Nanobody variants against methylated-DNA--[protein]-cysteine S-methyltransferase

The target was methylated-DNA--[protein]-cysteine S-methyltransferase.

Target sequence: MKKFREKVWALLTKIPAGKVTTYREIARKLGKPNSSRAVGNACNANPKAPRVPCHRVVKSSGEVGGYAMGVKNKIERLESEGIRIRHGKVVEFRGLIFRFK

Starting nanobody, numbered sequentially rather than by an antibody scheme: QVQLVESGGGLVQAGGSLRLSCAASGSTSSIQVMGWYRQAPGKQRELVAAIFRDGGTDYADSVKGRFTISRGNAKNTVYLQMNSLSVEDTAVYYCAAIVYPSGGDDDGGDFQVYWGQGTQVTVSS

The predicted pose of the binder on its target:
Amino acid sequence: MKKFREKVWALLTKIPAGKVTTYREIARKLGKPNSSRAVGNACNANPKAPRVPCHRVVKSSGEVGGYAMGVKNKIERLESEGIRIRHGKVVEFRGLIFRFK
Amino acid sequence: QVQLVESGGGLVQAGGSLRLSCAASGSTSSIQVMGWYRQAPGKQRELVAAIFRDGGTDYADSVKGRFTISRGNAKNTVYLQMNSLSVEDTAVYYCAAIVYPSGGDDDGGDFQVYWGQGTQVTVSS
């Protein structure tokens, strides 16, 4: 069976540029709704970044959250994909949320 | 509240080996992941290897099979055994620790990353 972290990374590959998802949405999709911190750990120890796009995972509030390469770097990557960030939050967050089926 | 001190860097010939050490101090019980990153001149810092609280490990594809991350008996020390080194492994190697501070929410995004000062690894051919 695939490790939990490998399942997280596989889901990350499905998030389109210009969209974001949340740590909770990934946890929900994996059937482990209480695993958001473990999802965060997998995102931050992602050996395939930036090709596997962990920068596209934000908090449910729309706040960008942490990033192993620094929050400024995360914001720069999101902005290069057309996502506006102000005061640490995704502008128009509700319209940019990607949800797994 | 976490301090990380790296050691073990140096100059080595291609094909050689080095072992890096990272000692963590401070509020170490809150550490969830420890790992090694590296940064070569003109490049972005990249993850090399990580070890999780449950003992699980993950590696960058470029080092898999050559590098091994492990935890010492005291649990606050991690090691990176680097074998079959090549010039492309030349970089400053940084120890990192991922911590979820008390009072953070359960959303998975309220972590902090602590860094060591870095240790230079230079591989000559």

All structures and outcomes here were computed predictions, and none was measured in an assay.

1. With G108Y in CDR3, predicted binding strength was far lower than for the starting design, which remained the current lead. The glycine had lain lightly against target Y23, S36, R37 and G40, whereas the tyrosine variant could not be placed reliably. This site probably lacked room for a ring.

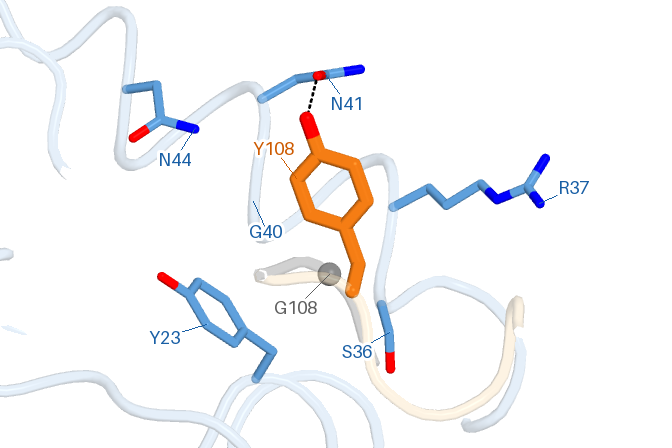
G108Y is shown with the old residue in gray, the new side chain in orange and target Y23, S36, R37 and G40 in blue. Each close-up shows one of several predicted models, with close polar atoms joined by dashes; some don't hold up in repeat predictions, and the text doesn't count them.

2. Adding G56M to CDR2 was expected to make binding much weaker. Binder G56 had only grazed target R5, yet methionine left the binding arrangement uncertain. So faint a contact did not explain the size of the loss.

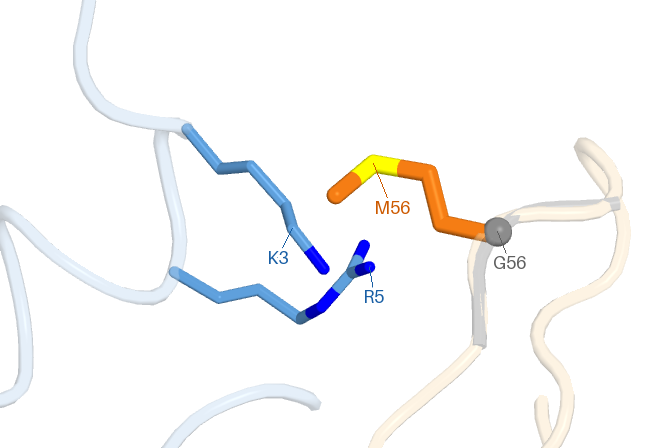
G56M is overlaid on the earlier design's pose beside target K3 and R5.

3. The CDR2 edit F52Y counted as neutral for predicted binding. Phenylalanine had rested against target R5, N41 and A45, while tyrosine engaged only R5, adding a hydrogen bond. Binder D61 also gained a salt bridge to target K48. The new polar contacts may have offset the lost packing, and the edit was not kept.

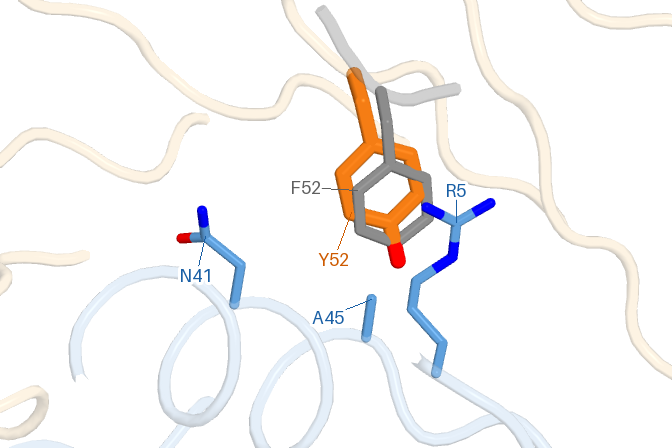
F52Y is shown with target R5, N41 and A45.

4. Introduced into CDR2, G56E was a neutral change for modelled binding and was set aside. Glutamate turned the faint contact with target R5 into a salt bridge, while binder D106 lost its bridge to target R24. Position 56 could therefore accept a side chain, and an acid perhaps suited the nearby arginine better than methionine had.

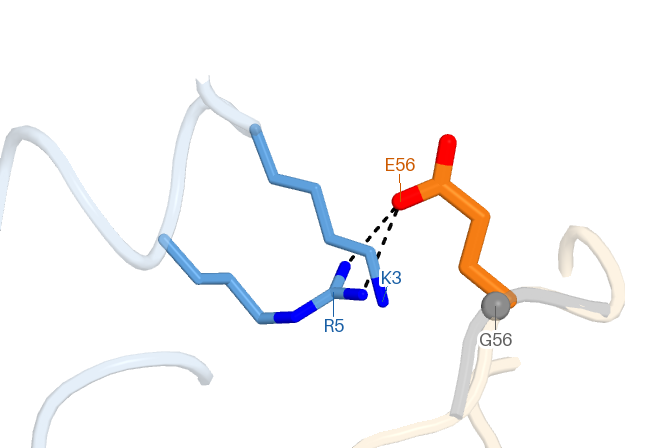
G56E appears beside target K3 and R5.

5. Next to the current lead, the Q32D variant was predicted to bind better. This CDR1 glutamine had scarcely reached target N41. Aspartate packed against it, hydrogen-bonded to it and formed a salt bridge with target R37. These gains apparently outweighed a new approach between the positive charges of binder R53 and target R37. The variant became the current lead.

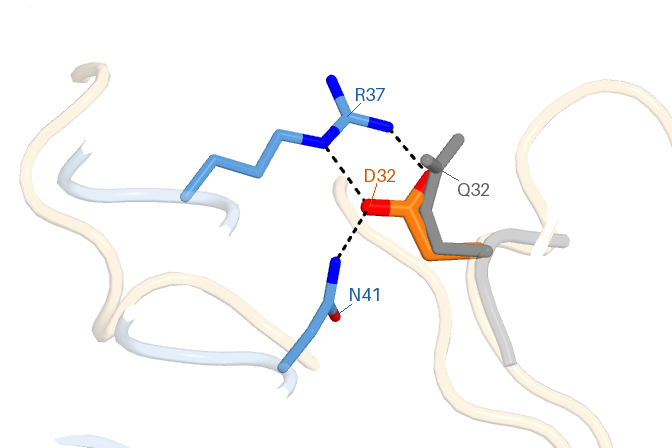
Q32D is shown with target R37 and N41.

6. For D106F in CDR3, computed binding held steady. In the current lead, the aspartate only brushed target S36 and R37, and phenylalanine settled against R37. The added packing brought no clear benefit, suggesting a tolerant position, and aspartate was retained.

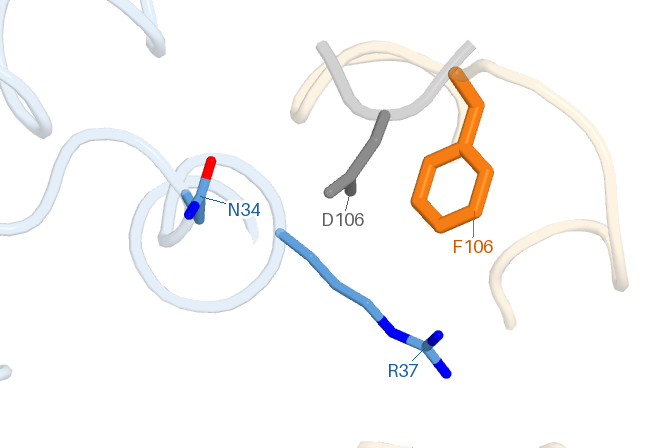
D106F appears beside target N34 and R37.

7. Predicted binding strength for the D32Y variant was far below that of the current lead. No dependable complex emerged once the CDR1 aspartate that engaged target R37 and N41 was replaced. Since uncharged glutamine had been accommodated, tyrosine's bulk probably added to the cost of losing the charge.

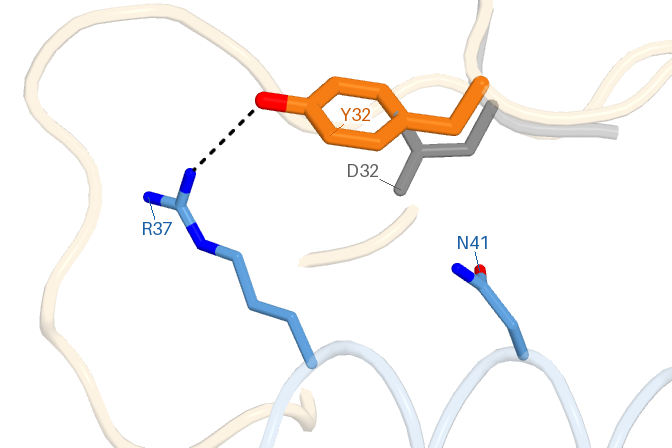
D32Y is shown with target R37 and N41.

8. Adding D58W to CDR2 was expected to weaken binding. Aspartate had formed a salt bridge with target R5 and touched W9, whereas tryptophan lay against target W9 and P47. Binder D54 took over the bridge, but binder L47 lost contact with target P47, suggesting that the large ring disturbed neighbouring packing.

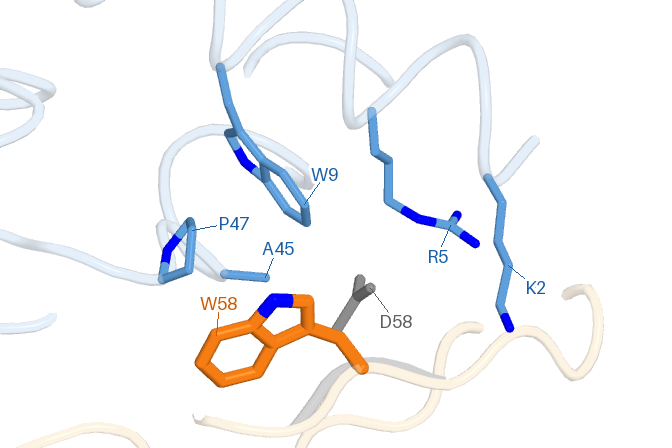
D58W appears with target R5, W9 and P47.

9. The CDR3 edit G108T was a heavy loser for predicted binding. Glycine had fitted beside target Y23, S36, R37 and G40, but threonine, like tyrosine, gave no trustworthy placement. The loop seemed to need either glycine's small size or its unusual backbone freedom.

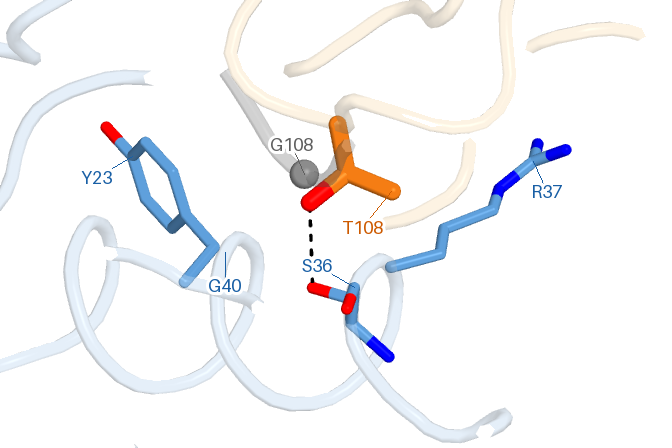
G108T is shown with target Y23, S36, R37 and G40.

10. Introduced at the next CDR3 position, G109F was a severe setback for modelled binding. Binder G109 had shared a backbone hydrogen bond with target G66, and the variant had no well-defined bound position. Such a bond brings two main chains close together, which a phenyl ring may have prevented.

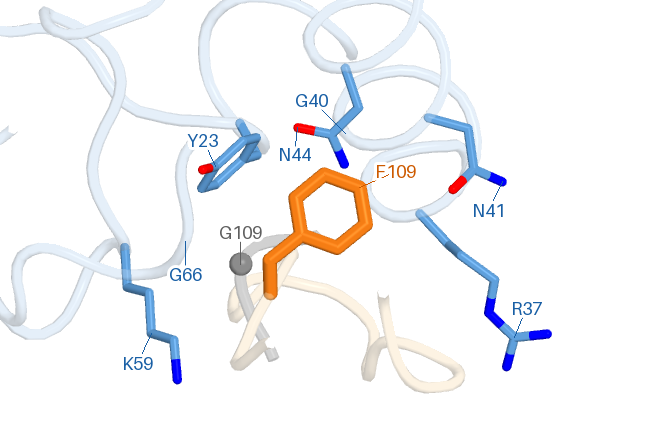
G109F appears with target residues including Y23, K59 and G66.

11. Compared with the current lead, the D58A variant was predicted to bind better. Alanine kept this CDR2 position's contact with target W9 and added P47, while the salt bridge to target R5 passed to binder D54. Tryptophan had done the same, but alanine also left binder L47 against target P47. A small nonpolar group seemed to fit best, and D58A joined Q32D in the current lead.

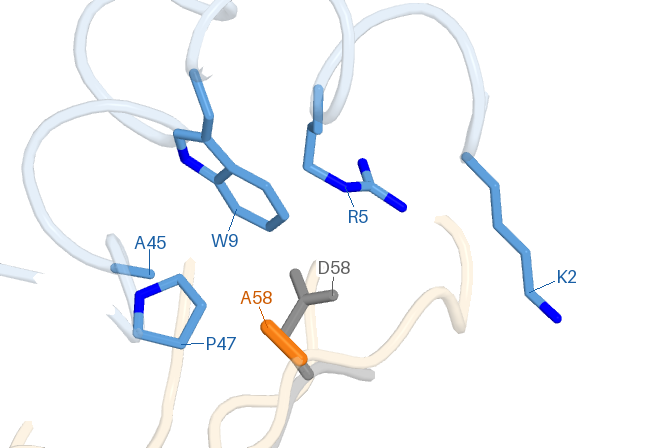
D58A is shown with target R5, W9 and P47.

12. For V33A in CDR1, computed binding was lower. Valine had packed against target N41, whereas alanine made no lasting contact, and binder A58 lost touch with target P47. Here, trimming the side chain probably removed useful support.

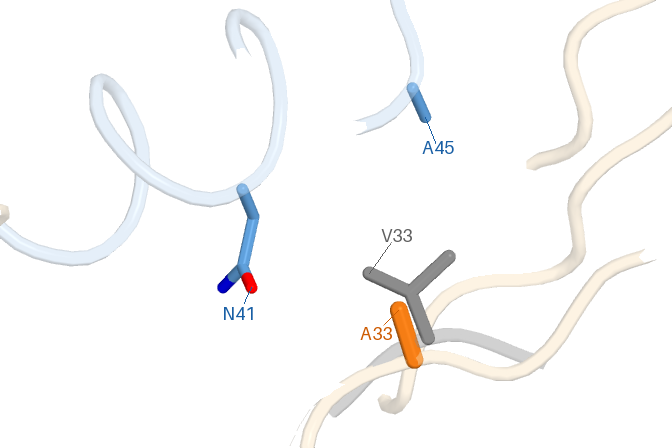
V33A appears beside target N41 and A45.

13. Predicted binding strength for the I98E variant was about level with the current lead. Glutamate preserved this CDR3 position's packing against target N44 and added a hydrogen bond to it, but binder Y100 lost its bond to the backbone of target R37. The changes may have cancelled, and isoleucine stayed.

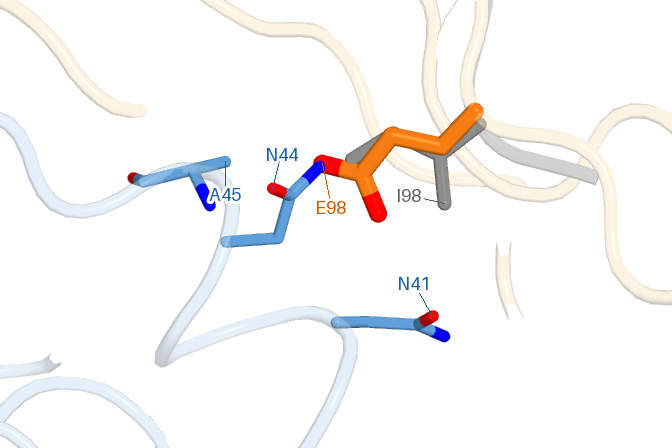
I98E is shown with target N41, N44 and A45.

14. Adding F52L to CDR2 was expected to make binding much tighter. Phenylalanine had touched target R5, N41 and A45, while leucine touched only N41. However, binder A50 now met target A45, binder T57 made a backbone hydrogen bond to target R5, and binder D110 packed against target K59. Binder Y37 and Y100 lost hydrogen bonds to the target backbone, and binder D54 lost its salt bridge. Removing the ring, which tyrosine had retained, may have let the surfaces seat better. F52L entered the current lead.

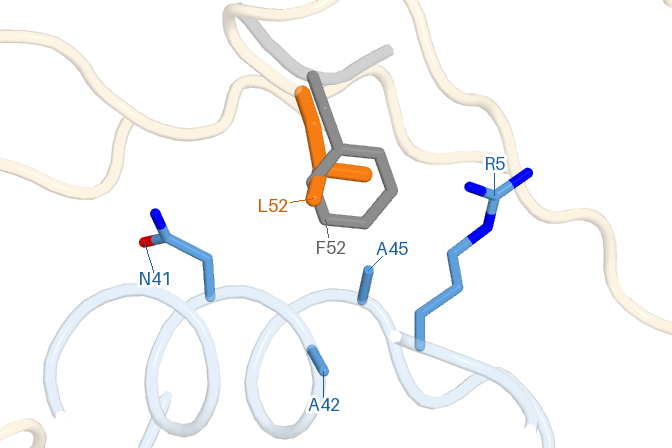
F52L appears with target R5, N41, A42 and A45.

15. The CDR3 edit V113M was a loser for predicted binding. Both valine and methionine rested on target A68, so the longer chain found no new partner, and the contacts did not explain the decline.

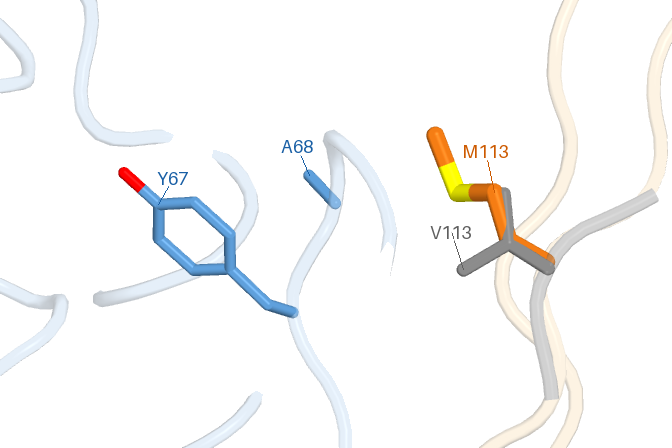
V113M is shown with target Y67 and A68.

16. Introduced at the same position, V113Y was a setback for modelled binding. Tyrosine reached beyond target A68 to Y67 and N44, hydrogen-bonding to the latter, and binder Y37, Q44 and Y100 gained contacts. However, binder G109 lost its backbone bond to target G66, and binder D110 and F111 lost packing against target K59 and Y67, respectively. Unsettling this stretch of CDR3 apparently cost more than the new contacts supplied.

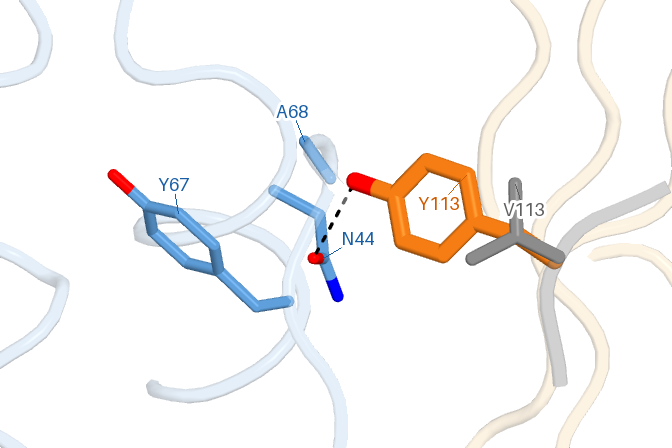
V113Y appears with target N44, Y67 and A68.

The best design overall was Q32D+F52L+D58A, predicted to bind far better than the start and to form a confidently modelled interface.

Final sequence: QVQLVESGGGLVQAGGSLRLSCAASGSTSSIDVMGWYRQAPGKQRELVAAILRDGGTAYADSVKGRFTISRGNAKNTVYLQMNSLSVEDTAVYYCAAIVYPSGGDDDGGDFQVYWGQGTQVTVSS

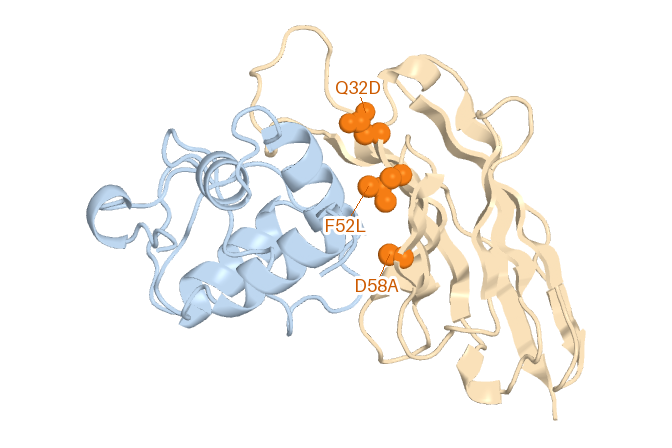
The final complex shows the target in pale blue and the binder in pale orange, with side chains that differ from the start as orange spheres.

Against this target, the predictions favored a short acid at binder position 32 to engage target R37 and N41, supported by valine at binder position 33. In CDR2 they favored compact nonpolar side chains: leucine at 52 against target N41, and alanine at 58 against target W9 and P47. The framework completed this surface, with binder L47 on target A45 and P47, and binder Y37 and R45 on target M69.

In CDR3, the predictions favored glycines at 108 and 109, with the backbone bond to target G66 intact, and valine at 113 against target A68. Binder D107 and D110 offered acids to target K59, and binder F111 covered target N44, G66 and Y67, although these positions were never varied. The changes to avoid were bulky side chains at binder positions 32, 58, 109 and 113, threonine or tyrosine at 108, methionine at 56 and alanine at 33. Extra contacts alone did not ensure better predicted binding, which seemed to depend as much on leaving room for neighbouring residues to meet the target.